# Mutating a nanobody against a MobA-like NTP transferase

A helix-borne tyrosine, offering both an aromatic ring and an accessible backbone, distinguished the site studied on this bacterial MobA-like NTP transferase domain-containing protein. All structures and binding effects described here were computed, not measured.

Target sequence: MKALLLAAGKGTRISRYLGGNPKCTVNIGDEILIRYTVSLLKKKGINDIGIVLGYQDDVIKEVLSDEKAINFFYNPFYEITNSLASAWFARDFIDDDMLIMNADVFLEEALLDDILNCKISPVLFSDETRKEEADFKLFYKDGLLIDYGKELEVEKTTGEYIGVVTFNKSFVETFKTNMCKMIREKKYSMWWENILYELIGKQDINVQNIENRFWAEVDYIEDYERILKFRKYNINYNIAIEKKK

Starting nanobody: QVQLVESGGGSVQAGGSLRLSCAASGYIFLLNSMGWFRQAPGKEREGVAALSVRDDSTYYADSVKGRFTVSLDNAKNTVYLQMNSLKPEDTALYYCAAGNFLIEYFSNEEFLAYWGQGTQVTVSA

The two are predicted to dock like this:
């Protein structure tokens, strides 16, 4: 199995509070997020790791400079494209059983174990405990994806997409064919997950609930606080600081 | 990772001065804020002074304003705390801390991923 991490995007929310550093370079208590993810993947036997860079590629390369056998890809158009274009720059790496995920997602170890033990393909992972607060919503029934999006009504929301997909080698041709078609159609602003969403109604797209496992996308300060709390890092709130004296 | 090493602690009489140093090494290009906390015996740890690595803005606790000055030597990646007019209530273990977040979050220890081991400052009456 190969892993592909998408790290090309310029953050808009928490990245501002990080002085423009990439979200995946934030320290999550005792480790930098991207280093934690790479180490965890290798610990689980995934040694073929690709990372698509763009925004602040030199910063991400530097924090990973002591990691061996990482395949770096570069989307030079990251300012005017989205993750579909980023995945396209890594298209030749997508040739095996794949785990594809956003680099700004924290996964607890037990969740990655569950993901790697899932035998269904293709599959998106969803958190059914998150509906009203969900950002990217999924509607699915009997484990099959029906509808999706940030605009999905709460009443139709089954769970929140966690930013992780896996599929077997047998799906690679379908995935790459659809990806290349979308690129020829100049759909450069779409997410890489749209490669799967365009197959709704044409073939089964599976969804697996993560049960009570922990994950968080590092996008808002509250997400970062959730990660620290999960890792049992001590949290002291409510002290505002005075700017400049 | 990032490592912080404090120096310059010691004993001094009230009204005296000390200068603390904190040398940073490792992935220092990720840092946006650096500065100082202190913990007196039997009290909670509190923010003392901080400096933004990006724009030189500073923060001072009310109890140290006008007496303490924080500064940064970018060439040495070292932050200093100049402590003047020291009082017995300044007696504490002083910690260097640094984080990925802007200075607005320095007083929130949860946003400070990197900590030194601390250096003792003792002020005699």
């Amino acid at each position: 199995m190969k892993a592909l991490l998408l790290a090309a995007g310029k953050g808009t929310r928490i990245s501002r509070y990080l002085g423009g550093n990439p979200k995946c370079t934030v320290n999550i208590g005792d480790e930098i997020l991207i280093r934690y993810t790479v180490s965890l993947l290798k610990k689980k036997g995934i040694n073929d790791i690709g990372i698509v860079l763009g925004y602040q590629d030199d910063v991400i390369k530097e924090v990973l400079s002591d990691e061996k056998a990482i395949n770096f890809f570069y989307n030079p158009f990251y300012e005017i494209t989205n993750s579909l274009a980023s995945a396209w720059f890594a298209r030749d790496f997508i040739d095996d059983d794949m785990l594809i995920m956003n680099a700004d997602v924290f996964l607890e170890e037990a969740l990655l174990d569950d993901i790697l033990n899932c035998k269904i393909s293709p599959v998106l992972f969803s958190d059914e405990t998150r509906k009203e607060e969900a950002d990217f919503k999924l509607f699915y029934k009997d484990g099959l994806l029906i509808d999706y999006g940030k605009e999905l009504e709460v009443e139709k929301t089954t769970g929140e997409y966690i930013g992780v997909v896996t599929f077997n080698k047998s799906f690679v041709e379908t995935f790459k064919t659809n990806m290349c078609k979308m690129i020829r159609e100049k759909k450069y602003s779409m997410w890489w997950e749209n490669i799967l969403y365009e197959l709704i109604g044409k073939q089964d797209i599976n969804v697996q609930n993560i049960e009570n496992r922990f994950w968080a996308e590092v996008d808002y300060i509250e997400d970062y606080e959730r990660i620290l709390k999960f890792r049992k890092y001590n949290i002291n709130y409510n002290i505002a600081i005075e700017k400049k004296k | 990772q990032v490592q912080l090493v404090e120096s310059g602690g010691g004993s001094v009489q009230a009204g005296g001065s000390l200068r603390l140093s904190c040398a940073a090494s490792g992935y220092i290009f990720l840092l946006n804020s650096m500065g100082w906390f202190r913990q007196a015996p039997g009290k909670e740890r509190e923010g003392v002074a901080a400096l933004s690595v990006r724009d030189d803005s500073t923060y001072y606790a009310d109890s140290v304003k006008g007496r303490f000055t924080v500064s940064l030597d970018n060439a040495k990646n070292t932050v200093y705390l100049q402590m003047n007019s020291l009082k017995p209530e300044d007696t504490a273990l002083y910690y260097c801390a640094a984080g990925n977040f802007l200075i607005e979050y320095f007083s929130n220890e949860e946003f400070l991923a990197y900590w030194g081991q601390g250096t003792q400052v003792t002020v005699s009456a």

Numbering runs sequentially along each chain, without an antibody scheme. The nanobody's CDR3 loop lay against that tyrosine, target Tyr17, and reached target Ile221 and Tyr224, while CDR1 covered target Ile32, Val59 and Val63. Each variant was built on and compared with the incumbent, the best design so far.

## L30F + I103V + S107I

Modeling suggested that, upon L30F + I103V + S107I, the binder lost much of its affinity. Binder Leu30 had rested against target Thr25 and Ile32, while binder Ile103 met target Ile241 and binder Ser107 hydrogen-bonded to the backbone of target Ile239. No reliable pose emerged, so crowding by the larger Phe30 was only one possible cause. The starting design remained the incumbent.

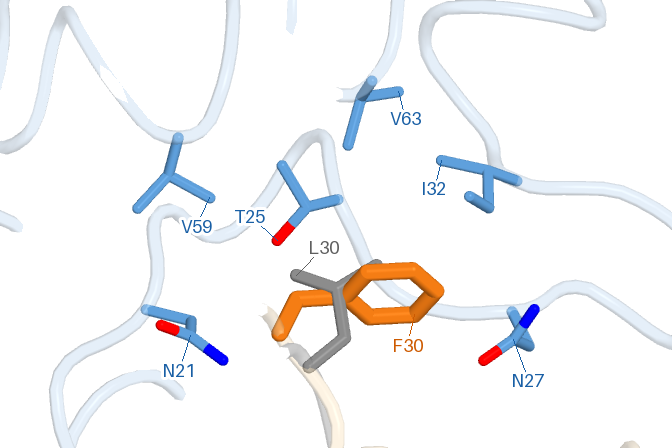
L30F is shown with the old side chain gray, the new one orange, and target residues including Asn21, Thr25 and Ile32 blue. Dashes in these pictures mark polar contacts in a single prediction; some don't hold up in repeat predictions, and the text doesn't count them.

## F29P + Y59K

Due to F29P + Y59K, the predicted interaction was undermined, and the pair was discarded. Binder Phe29 had spanned target Val59, Glu62 and Val63; the compact proline met only target Ile32, and the pose shifted. Binder Tyr27 exchanged its hydrogen bonds to target Arg35 and Val63 for one to Glu62. Because binder Tyr59 had merely grazed the target and Lys59 made no lasting contact, the missing Phe29 ring seemed the likelier cause.

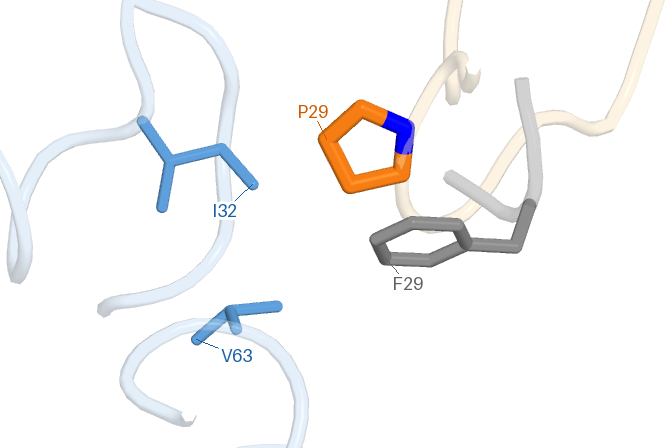
F29P is shown near target Ile32 and Val63, with the old binder superimposed on the new pose.

## S107P + E110R

Given S107P + E110R, the model expected diminished binding, so the incumbent stood. Binder Glu110 had sat near the like-charged target Glu225, and arginine turned this into a salt bridge while adding a backbone hydrogen bond to target Tyr224. However, packing against target Ile235 disappeared, and binder Pro107 lost the serine's bond to target Ile239. Complementary charge did not guarantee a net gain.

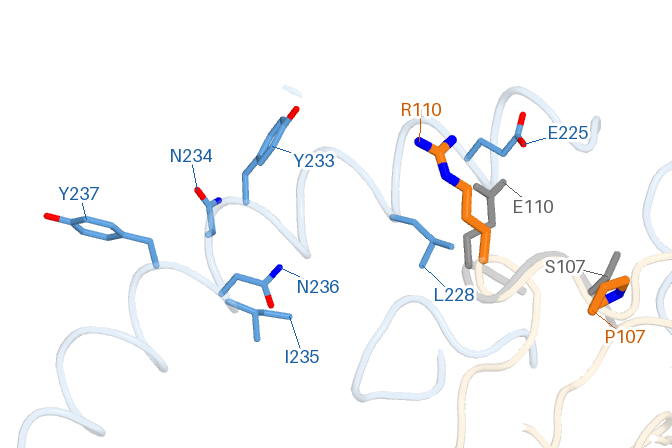
E110R and S107P are shown with target residues including Glu225, Leu228 and Ile235.

## L102D + S107P

Modeling suggested that, upon L102D + S107P, the binder retained about the same affinity, and the incumbent was kept. Binder Asp102 gave up the leucine's packing against target Tyr17 but preserved the hydrogen bond between their backbones, which requires no particular side chain. Since S107P was tolerated here, E110R became the likelier source of the preceding loss.

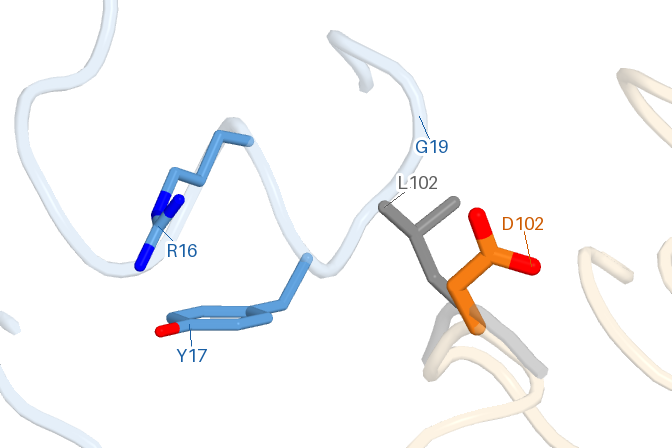
L102D is shown beside target Arg16, Tyr17 and Gly19.

## Y59W + F101H

Due to Y59W + F101H, the computed interaction was severely undermined, and neither mutation was retained. Binder Phe101 had occupied a hydrophobic pocket formed by target Ile14, Tyr17, Leu18, Val26, Ile221 and Tyr224, whereas binder Tyr59 was peripheral. The smaller, more polar histidine probably suited that pocket poorly, although the variant could not be placed with confidence.

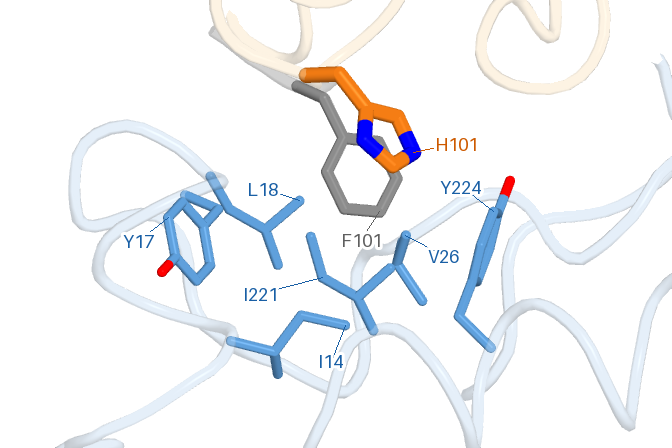
F101H is overlaid on the earlier pose among target Ile14, Tyr17, Leu18, Val26, Ile221 and Tyr224.

## N100Q + S107T

Given N100Q + S107T, the model expected improved binding, and this variant became the incumbent. Binder Asn100 had hydrogen-bonded to the backbone of target Asn27. Glutamine, one methylene longer, kept that bond, reached the backbone of target Thr25, and lay against target Val26 and Asn27. Binder Thr107 lost the bond to target Ile239, so the glutamine's reach was the more plausible source of the gain.

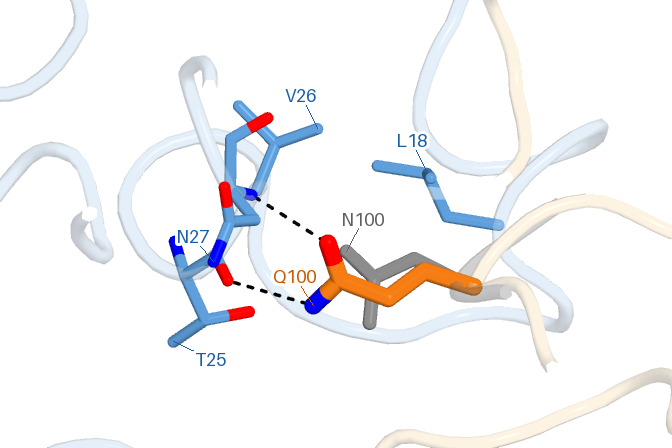
N100Q is shown with target Leu18, Thr25, Val26 and Asn27.

## R54Y + F101L + Y114P

Modeling suggested that, upon R54Y + F101L + Y114P, the binder lost affinity, and the incumbent stayed. Within the pocket, binder Leu101 reached only target Tyr17 and Leu18. Binder Tyr54 just brushed target Gly19, whose backbone the arginine had hydrogen-bonded, and binder Pro114 lost the tyrosine's bond and packing with target Asn27. Any of these losses could have contributed.

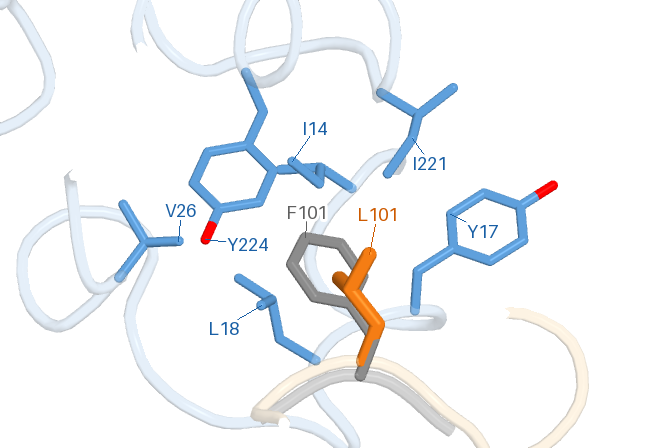
F101L is shown among target Ile14, Tyr17, Leu18, Val26, Ile221 and Tyr224.

## N32S + F111E

Due to N32S + F111E, the modeled interaction was weakened, and the variant was set aside. Binder Ser32 preserved the asparagine's hydrogen bond to the backbone of target Leu18. Binder Phe111 had covered target Ile221, Tyr224 and Glu225, but glutamate scarcely reached Tyr224. A carboxylate was presumably a poor match for this partly hydrophobic, partly acidic helix.

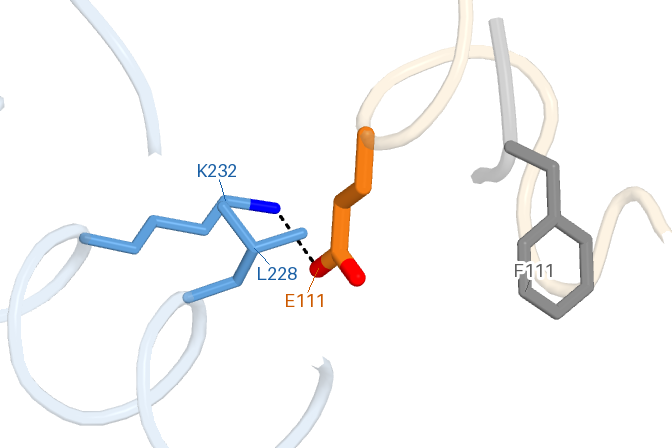
F111E is shown near target Leu228 and Lys232, with the old binder superimposed on the new pose.

## N32Q + Y105P

Given N32Q + Y105P, the model expected greatly diminished binding, leaving the incumbent in place. Binder Gln32 kept the bond to target Leu18 and added packing there, but binder Pro105 lost the tyrosine's contacts with target Tyr17 and Ile221. The pose shifted, and binder Arg54 lost its bond to target Gly19. Proline may have both removed a useful ring and distorted CDR3.

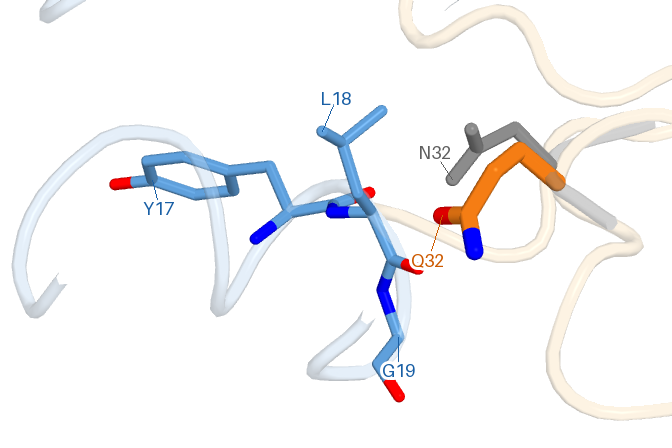
N32Q is shown beside target Tyr17, Leu18 and Gly19, with the old binder superimposed on the new pose.

## S33A + Y105F

Modeling suggested that, upon S33A + Y105F, the binder gained affinity, and both mutations were carried forward. Binder Phe105 met target Tyr17 and Ile221 as the tyrosine had, and binder residue 33 made no stable contact in either form. The pose shifted, drawing binder Leu30 off target Ile32. These contacts did not explain the gain, though shedding a hydroxyl beside a nonpolar surface may have helped.

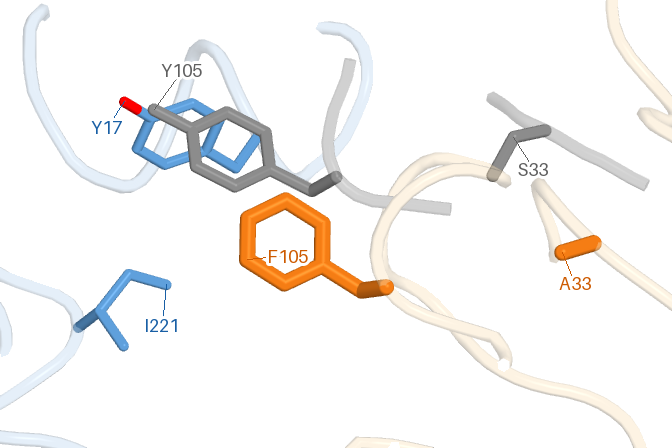
Y105F and S33A are shown with target Tyr17 and Ile221.

## R54Y + Q100L

Due to R54Y + Q100L, the predicted interaction was badly undermined, and the incumbent held. Binder Gln100 had hydrogen-bonded to the target backbone at Thr25 and Asn27, and binder Arg54 at Gly19. No dependable pose was obtained, but a leucine side chain cannot form such bonds and may have left backbone groups without partners.

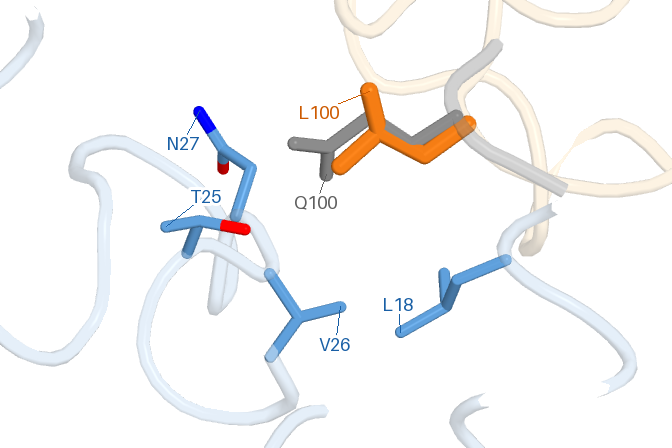
Q100L is overlaid on the earlier pose beside target Leu18, Thr25, Val26 and Asn27.

## F29L + Y114D

Given F29L + Y114D, the model expected sharply diminished binding, and the pair was dropped. Two rings were removed together: binder Phe29 from target Val59, Glu62 and Val63, and binder Tyr114 from target Asn27. The smaller replacements probably covered less surface, but without a credible pose this remained an inference.

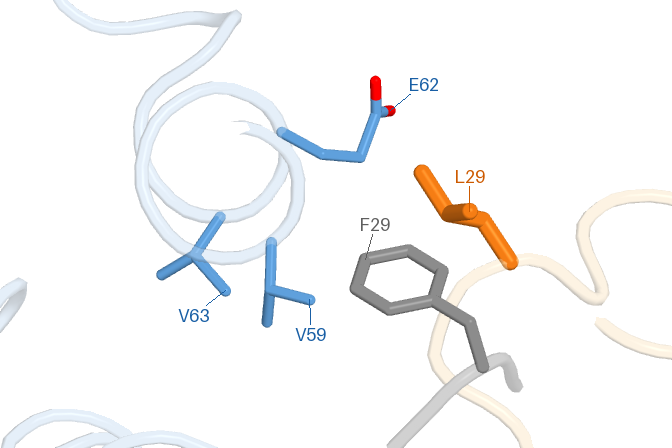
F29L is shown with target Val59, Glu62 and Val63.

## L30F + Y59F

Modeling suggested that, upon L30F + Y59F, the binder lost a great deal of affinity, so the incumbent was unchanged. Binder Leu30 had lain against target Thr25, its backbone bonded to target Asn21, while binder Tyr59 had no persistent contact. Both variants containing L30F lacked a reliable pose, which strengthened the suspicion that a ring fitted poorly there.

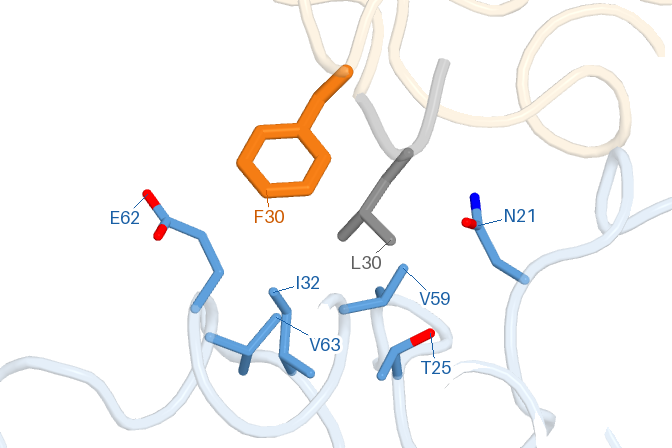
L30F is shown with target residues including Asn21, Thr25, Ile32 and Val63.

## Y27F + G99S + L112I

Due to Y27F + G99S + L112I, the computed interaction was reinforced, giving a new incumbent. Binder Phe27 surrendered the tyrosine's hydrogen bonds to target Arg35 and the Val63 backbone but stayed against target Ile32, Arg35 and Val63. The pose shifted, bringing binder Leu30 onto target Val63. Binder residues 99 and 112 made no lasting contact before or after, so the gain may have reflected better hydrophobic seating, an indirect effect on CDR3, or both.

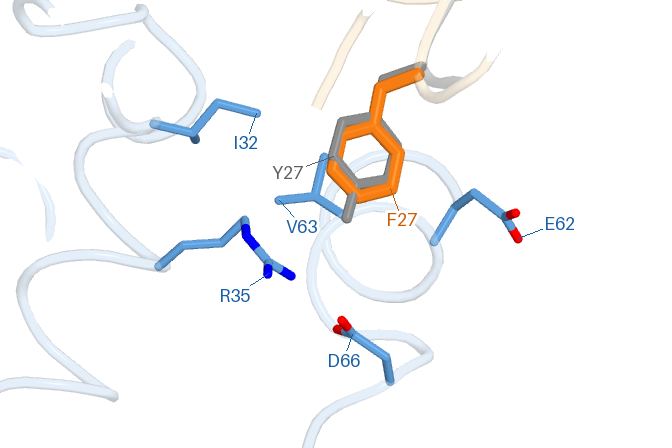
Y27F is shown with target Ile32, Arg35, Glu62, Val63 and Asp66.

## Y27F + S33A + G99S + N100Q + Y105F + S107T + L112I

This last incumbent was the best design overall, with a confidently modeled interface and far better predicted binding than the starting nanobody.

Final sequence: QVQLVESGGGSVQAGGSLRLSCAASGFIFLLNAMGWFRQAPGKEREGVAALSVRDDSTYYADSVKGRFTVSLDNAKNTVYLQMNSLKPEDTALYYCAASQFLIEFFTNEEFIAYWGQGTQVTVSA

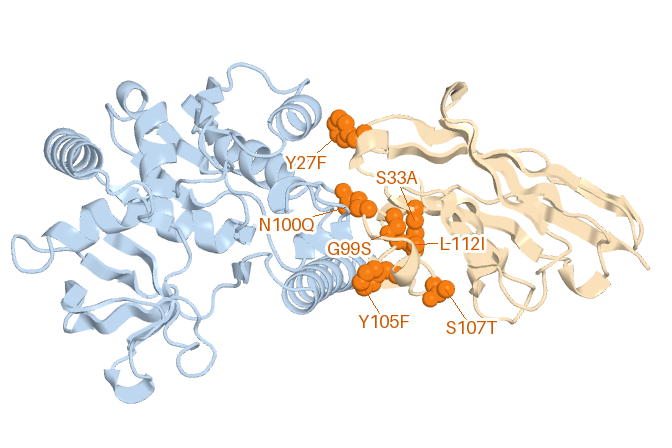
The final complex is shown with the target pale blue, the binder pale orange and the mutated side chains as orange spheres.

The predictions favored a binder that laid phenyl rings on two hydrophobic regions. In CDR3, Phe101 filled the pocket beside target Tyr17, supported by binder Phe105 and Phe111 around target Ile221. In CDR1, Phe27, Phe29 and the aliphatic Leu30 covered the patch around target Val63. Between these regions, the preferred side chains formed hydrogen bonds: binder Gln100 to the target backbone, and binder Tyr114 to target Asn27. Side-chain contacts at binder positions 102 and 107 appeared dispensable.

Because mutations were always combined, these individual preferences remained inferences. Within that limit, the predictions disfavored binders with a ring at position 30, tyrosine at 54, leucine at 100, arginine at 110, or smaller, charged or proline substitutes for the rings at 29, 101, 105, 111 and 114.